A nanobody against a rhodanese-like protein from Coprococcus

The starting design is a nanobody that rests on its target, a rhodanese-like domain-containing protein from Coprococcus, through CDR2 and CDR3. All structures and binding outcomes here are computed, not measured.

Target: MAFQLISAREAESLMDHWEYVVIDLRNDRDYRKGHMQGALNLPYEFLDHYIEKLPKSRRYILYCSHGGASMLAGRRMSEQGLDVLSISGGILSYRGRLFV

Starting binder: QVQLQESGGGLVQAGGSLTLSCAVSGLTFPITGMGWFRQAPGKEREFVAAIILQVDLTYYTDSVKGRFTISRDNAKNTVFLQMNSLKPEDTAVYYCAARTRPSWPFGEEEERYDYWGQGTQVTVSS

Here is the predicted structure of the unmutated complex.
């Protein structure tokens, strides 16, 4: 299945909904400096360790810094049957409040 | 103020089972991860198990894999540790801990846990 690209603005409108899980694919240091509200920090480099454990009943909004890693992760997660949205332009395109 | 309360500890024979519970109260903000740690007499506290609540991702120290299961009750902010096939080596005070920021992968770093319970004694006799 294909995954979808969304804008940061579209992600902001979705991320308050119960079925969405926001995943920050950046390293722990970048996550601690500021992340989107409620984001789980699941770094891309560890994708092979967690991808099979993610529940298929949830929907995922992925981001990294610029969007590259989240596109790669999104393809792999979608191939595993996960419902995935990737933020085009990453967190650097996001203009909302960041949390620490 | 946030409080964690463990229950379910006690004395059990080797090969037996116990279920520990950890109830969280006093929350004014969401917690995102919970873990269990244990401290045997004369030893440093060690990681046992953790769960990331949003996705139910679970982690275990090697010595308990296959025997212990961490789970949660969405309705009550309660986390459980099901302990099966208990061994005398599992004797320890068990602590639950909660964290507000989820980061992968781990359960081992105590400093990432913001809130701690007072502990419950588990004693496994031979």
């Amino acid at each position: 299945m294909a995954f979808q690209l969304i804008s940061a603005r579209e992600a902001e409108s979705l991320m308050d909904h119960w079925e969405y899980v926001v995943i920050d694919l950046r390293n722990d240091r970048d996550y601690r400096k500021g992340h989107m509200q409620g984001a789980l920090n699941l770094p891309y480099e560890f994708l092979d360790h967690y991808i099979e454990k993610l529940p298929k009943s949830r929907r995922y909004i992925l981001y990294c810094s610029h969007g590259g890693a989240s596109m790669l992760a999104g393809r792999r997660m979608s191939e595993q049957g996960l419902d995935v949205l990737s933020i085009s332009g990453g967190i650097l395109s996001y203009r909302g409040r960041l949390f620490v | 103020q946030v409080q964690l309360q463990e229950s379910g500890g006690g004395l059990v024979q080797a090969g037996g089972s116990l279920t520990l519970s950890c109830a969280v109260s006093g929350l004014t903000f969401p917690i995102t991860g919970m873990g269990w740690f244990r401290q045997a007499p004369g030893k440093e506290r060690e990681f046992v198990a953790a769960i990331i609540l949003q996705v139910d991702l679970t982690y275990y120290t090697d010595s308990v894999k296959g025997r212990f299961t961490i789970s949660r009750d969405n309705a009550k902010n309660t986390v459980f540790l099901q302990m099966n096939s208990l061994k005398p080596e599992d004797t320890a005070v068990y602590y639950c801990a909660a964290r507000t920021r989820p980061s992968w992968p781990f359960g081992e770093e105590e400093e990432r846990y913001d809130y701690w319970g007072q502990g419950t004694q588990v004693t496994v006799s031979s």

Numbering runs sequentially along each chain, without an antibody scheme, and mutations always belong to the binder. CDR2 covers target Val21, Leu40 and Lys53 to Pro55. In CDR3, Pro102 and Trp104 pair their backbones with target Asn41, while Arg112 forms a salt bridge with target Asp28.

The first mutant is Val55Gly + Tyr59Ala. Val55 packs against target Val21, Leu40 and Pro55, and Tyr59 grazes target Lys53. With these mutations, predicted affinity falls. No reliable pose emerges, perhaps because glycine leaves the hydrophobic patch uncovered.

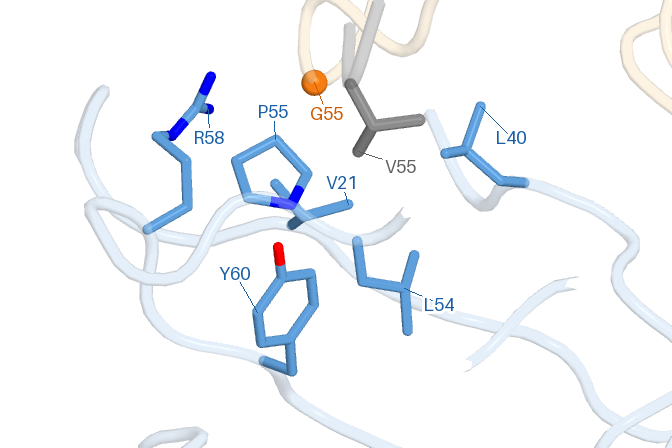
Val55Gly near target Val21, Leu40 and Pro55, with the old side chain gray, the new one orange and target residues blue. Each close-up shows one of several predicted models, with close polar atoms joined by dashes; the discussion ignores those that don't recur across predictions.

Val55Ile alters the same valine alone. Once it is introduced, the binder is predicted to be about as tight as before. Isoleucine keeps the same partners, so its extra carbon seems to add little.

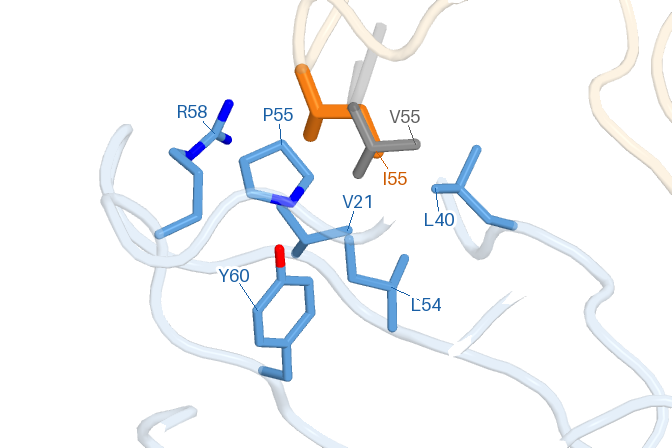
Val55Ile near target Val21, Leu40 and Pro55.

Arg101His + Pro102Asn replaces an arginine without lasting contacts and a proline lying against target Leu40 and Asn41. The computed effect is an improvement, and this becomes the running best. Asn102 keeps proline's contacts, Trp104 gains contact with target Asn41 but leaves His49, and Phe106 reaches target Leu40. Removing proline may let the loop settle, though neither mutation is isolated.

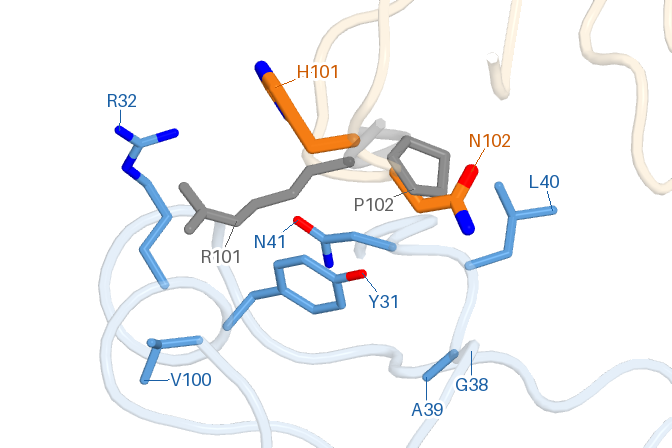
Arg101His + Pro102Asn near target Tyr31, Leu40 and Asn41.

Gln54Asn shortens a residue whose backbone hydrogen-bonds to target Arg58. In the model, this mutant seems no different as a binder. Asparagine adds a side-chain bond to that arginine, apparently worth little, and the running best stands.

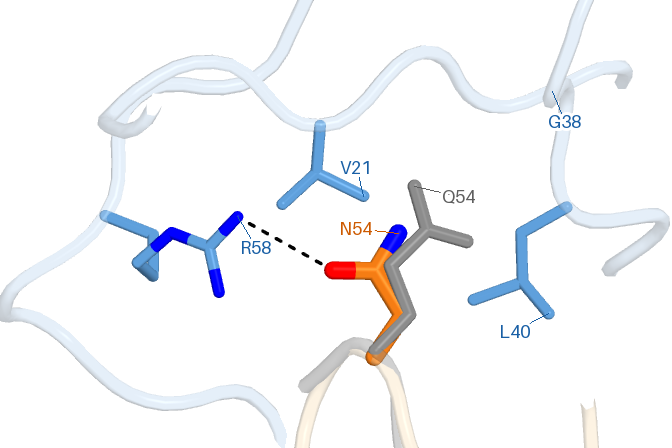
Gln54Asn near target Leu40 and Arg58.

In Leu57Val + Asn102Tyr + Phe106Leu, the old residues touch target Lys53, Leu40 and Asn41, and Leu40 and Leu42, respectively. The predicted interaction is essentially unaffected, and the mutant is set aside. The pose shifts: Tyr102 reaches target Tyr31 and Leu42 while Val57 and Leu106 hardly engage, so gains may offset losses.

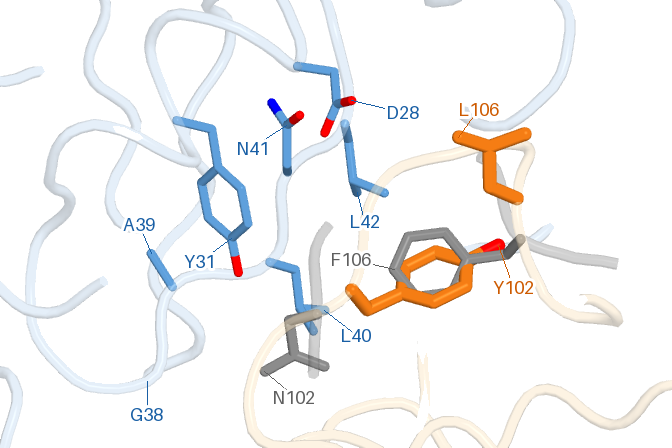
Asn102Tyr and Phe106Leu near target Asp28, Tyr31 and Leu42.

Thr58Arg + Tyr59Leu + Asn102Ser changes Asn102 again, along with a threonine brushing target Lys53 and a tyrosine now resting on target His49. Predicted affinity goes down. Ser102 preserves the contacts, but Leu59 loses the histidine, and the new arginine may be unwelcome beside a lysine.

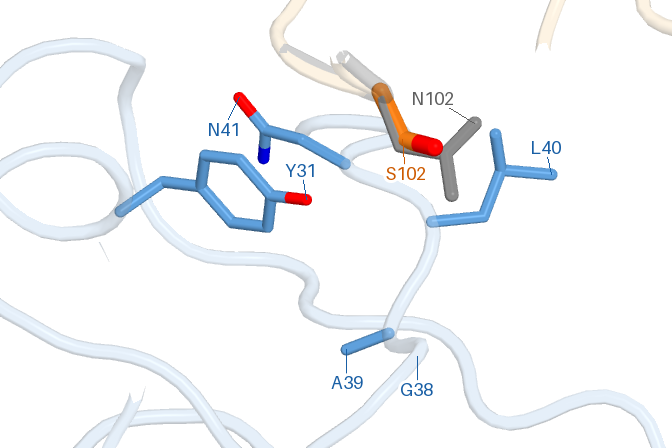
Asn102Ser near target Leu40 and Asn41.

Thr58Tyr + Asn102Trp + Ser103Gln + Trp104Leu also alters Ser103, which lies on target Tyr31, and Trp104, which spans target Asn41 to Pro43 and Phe46. With these, predicted affinity drops sharply. Backbone pairing survives, but positions 102 and 106 both lose target Leu40, and Leu104 misses Pro43 and Phe46. The added bulk at 102 and 103 may seat the loop poorly.

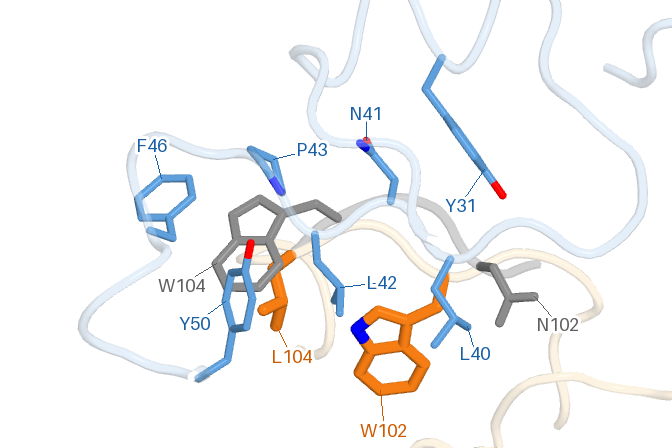
Asn102Trp and Trp104Leu near target Leu40, Leu42 and Phe46.

Leu57Pro + Tyr59Asp + Ser103Asp + Trp104Ile replaces residues touching target Lys53, His49, Tyr31 and the Asn41 stretch, respectively. Once they are introduced, the binder is expected to be far weaker. Its placement is uncertain; proline may distort CDR2, and Asp103 could repel target Asp28.

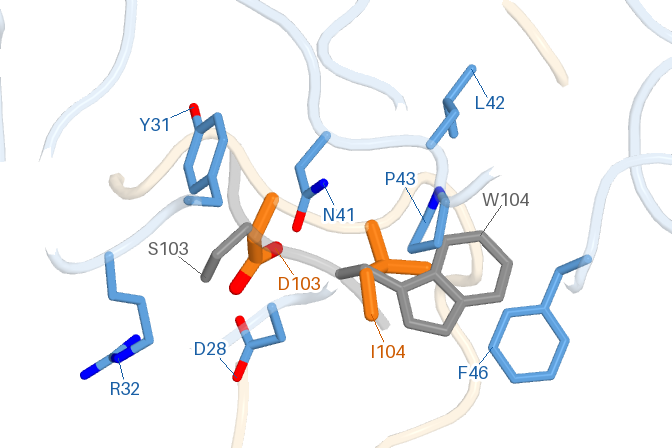
Ser103Asp and Trp104Ile, laid onto the earlier pose, near target Asp28, Tyr31 and Leu42.

In Ile52Asp + Leu57Gln + Phe106Ala + Arg112Ala, the first three old residues pack against target Leu40, Leu42 or Lys53, and Arg112 sits near the like charge of target Arg32. The computed effect is a large reduction, with no dependable pose. Stripping several hydrophobic contacts while placing a carboxylate beside leucine is a plausible cause.

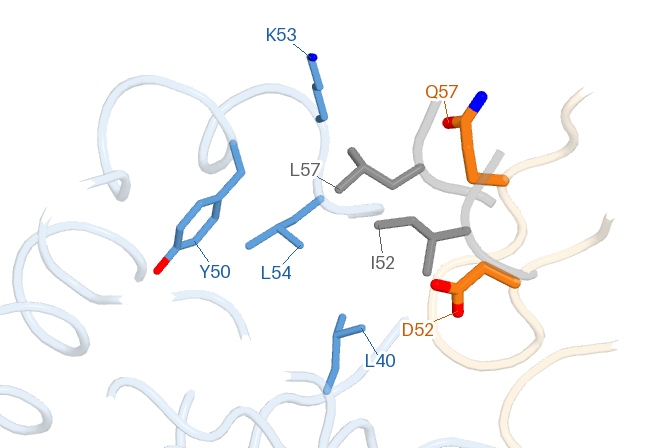
Ile52Asp and Leu57Gln near target Leu40 and Lys53.

Gln54Asn + His101Thr + Trp104Val + Pro105Val changes the partner of target Arg58, the broadly packed tryptophan, and two residues without lasting contacts. The modelled mutant appears to bind more strongly and becomes the running best. Val104 pairs its backbone with target Asn41 and packs on Leu42, while Val105 meets target Asp28. Ser103 gains hydrogen bonds to target Asp28 and Asn41, and the Thr58 backbone to target Lys53. Valine's preference for extended backbones may help, though the credit cannot be divided.

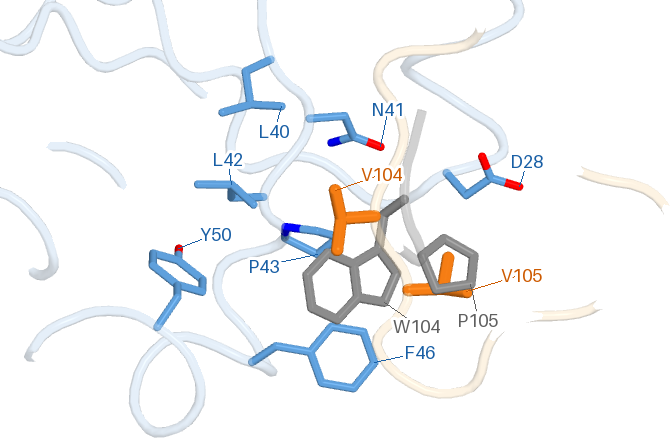
Trp104Val and Pro105Val near target Asp28, Asn41 and Leu42.

Leu57Phe + Val104Thr alters a leucine now against target Tyr50 and Lys53, and the valine on target Leu42. The predicted interaction suffers badly, leaving no trustworthy pose. Phenylalanine may crowd its site, and threonine brings a hydroxyl to a nonpolar contact.

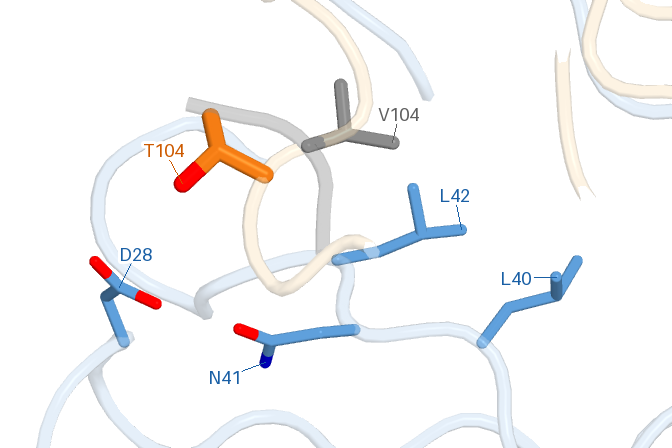
Val104Thr near target Asn41 and Leu42.

Ile52Phe + Asn102Ala + Val104Ser replaces residues covering target Leu40, Asn41 and Leu42. Predicted affinity goes far down, and the model cannot place the binder securely. Serine probably covers Leu42 poorly, although the other mutations may contribute.

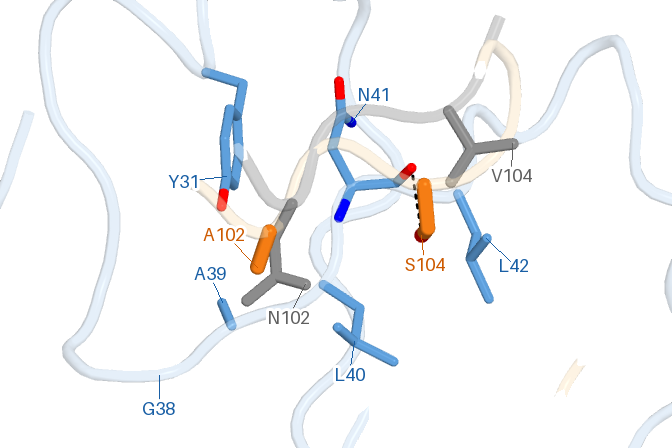
Asn102Ala and Val104Ser near target Leu40, Asn41 and Leu42.

Val105Ile + Phe106Asn changes the valine on target Asp28 and a phenylalanine now nestled among target Leu42, Phe46, His49 and Tyr50. With this pair, predicted affinity falls steeply. Ile105 moves to target Pro43 and Phe46, while Asn106 holds nothing. Losing the ring's packing without enough compensation may be the cost in this version of the loop.

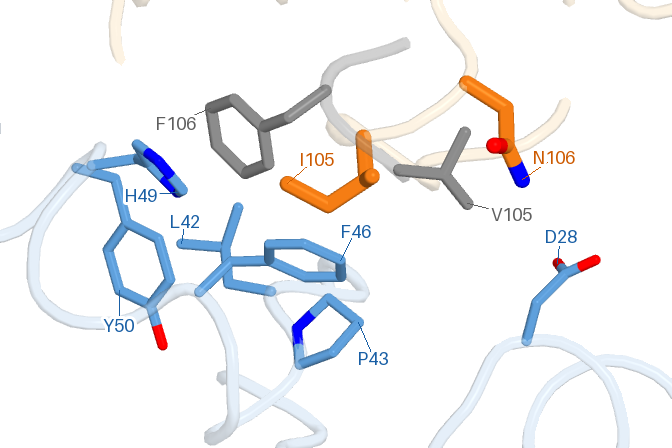
Val105Ile + Phe106Asn near target Leu42, Phe46 and Tyr50.

Leu57Ala + Val105Trp alters the residues on target Tyr50 and Lys53, and on target Asp28. Once they are introduced, the computed binding is much weaker, with no settled pose. Alanine may be too short for its site, or tryptophan too large.

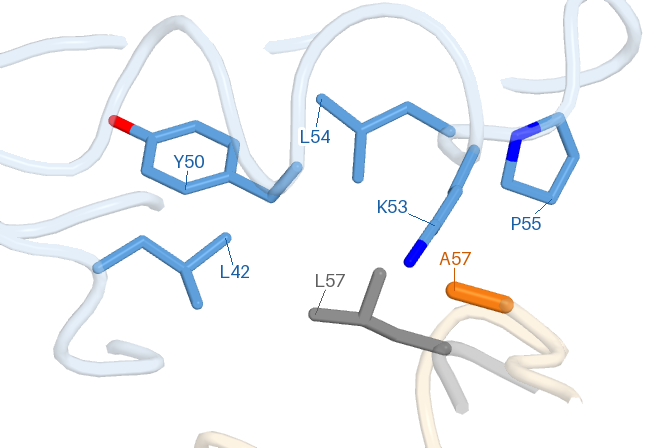
Leu57Ala near target Tyr50, Lys53 and Leu54.

Gly107Leu replaces a glycine without lasting target contact. The predicted effect is an improvement, giving a new running best. Leucine only skims target Tyr50, but the Asn102 backbone now bonds to target Tyr31, and its side chain to the backbone of target Gly38. Leu57 gains target Leu54, while Ile52 and Val55 leave target Leu40. The benefit seems indirect, perhaps from restricting the loop's flexibility.

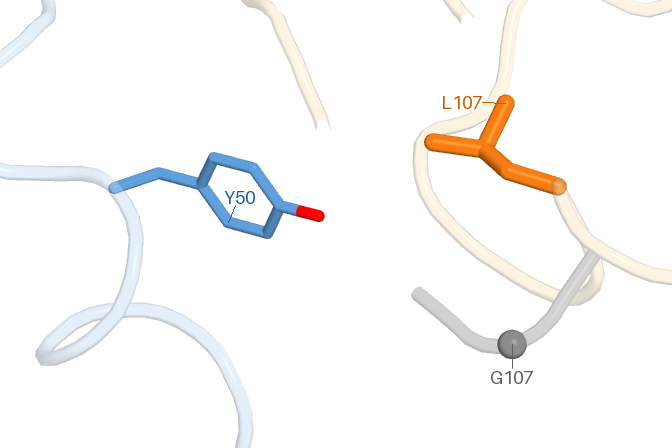
Gly107Leu near target Tyr50, with the old binder laid onto the new pose.

Pro30Ile + Met34Val + Phe106Gly changes two CDR1 residues without steady contacts and the phenylalanine, which now lies on target Asp28. In the model, this mutant seems a stronger binder, and it is carried forward. None of the new residues holds the target, so contacts do not explain the gain. The ring may be dispensable now that it has left the aromatic patch.

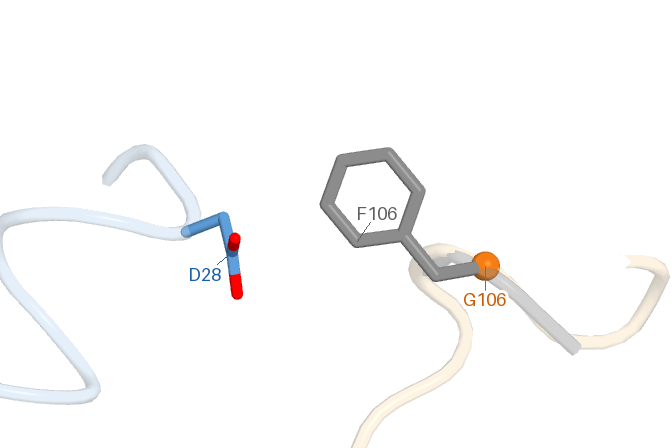
Phe106Gly near target Asp28.

In Leu57His + Thr58Pro + Asn102Asp, the leucine packs on target Tyr50, Lys53 and Leu54, the threonine backbone bonds to target Lys53, and the asparagine engages target Tyr31, Gly38, Leu40 and Asn41. The predicted interaction suffers greatly, with no credible pose. Proline lacks a backbone NH and aspartate lacks asparagine's side-chain donor, so both may break hydrogen bonds.

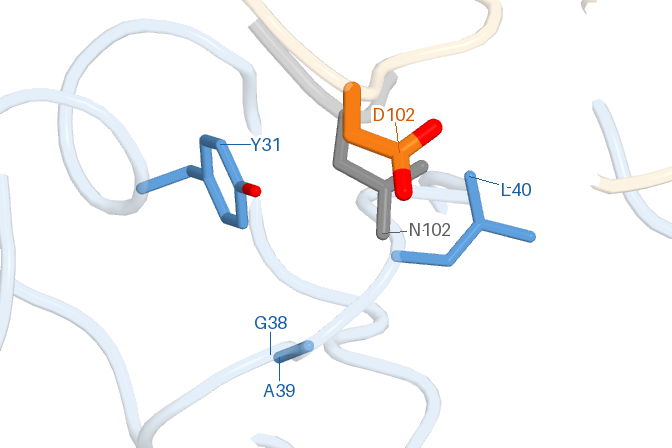
Asn102Asp near target Tyr31, Gly38 and Leu40.

The best design overall carries Pro30Ile + Met34Val + Gln54Asn + Arg101Thr + Pro102Asn + Trp104Val + Pro105Val + Phe106Gly + Gly107Leu. It is predicted to bind far better than the start, with a confidently modelled interface.

Final binder: QVQLQESGGGLVQAGGSLTLSCAVSGLTFIITGVGWFRQAPGKEREFVAAIILNVDLTYYTDSVKGRFTISRDNAKNTVFLQMNSLKPEDTAVYYCAARTTNSVVGLEEEERYDYWGQGTQVTVSS

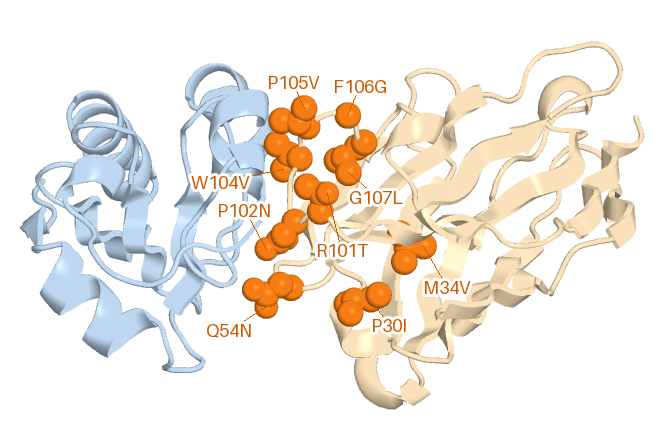
The final complex, with the target pale blue, the binder pale orange and side chains that differ from the start as orange spheres.

The predictions favor a CDR3 that pairs its backbone with target Asn41 at binder positions 102 and 104. They favor asparagine at 102, reaching target Gly38, serine at 103, bonding to target Asn41, and valines at 104 and 105, covering target Leu42, Tyr50, Pro43 and Phe46. Leucine at 107 seems to help indirectly, and Arg112 retains its bridge to target Asp28.

In CDR2, they favor valine or isoleucine at 55 against target Val21 and Pro55, a medium aliphatic residue at 57 against target Tyr50, Lys53 and Leu54, and tyrosine at 59 against target His49. Worth avoiding, on evidence from combined mutations only, are polar residues at 57 or 104, proline at 57 or 58, and aspartate at 52, 102 or 103.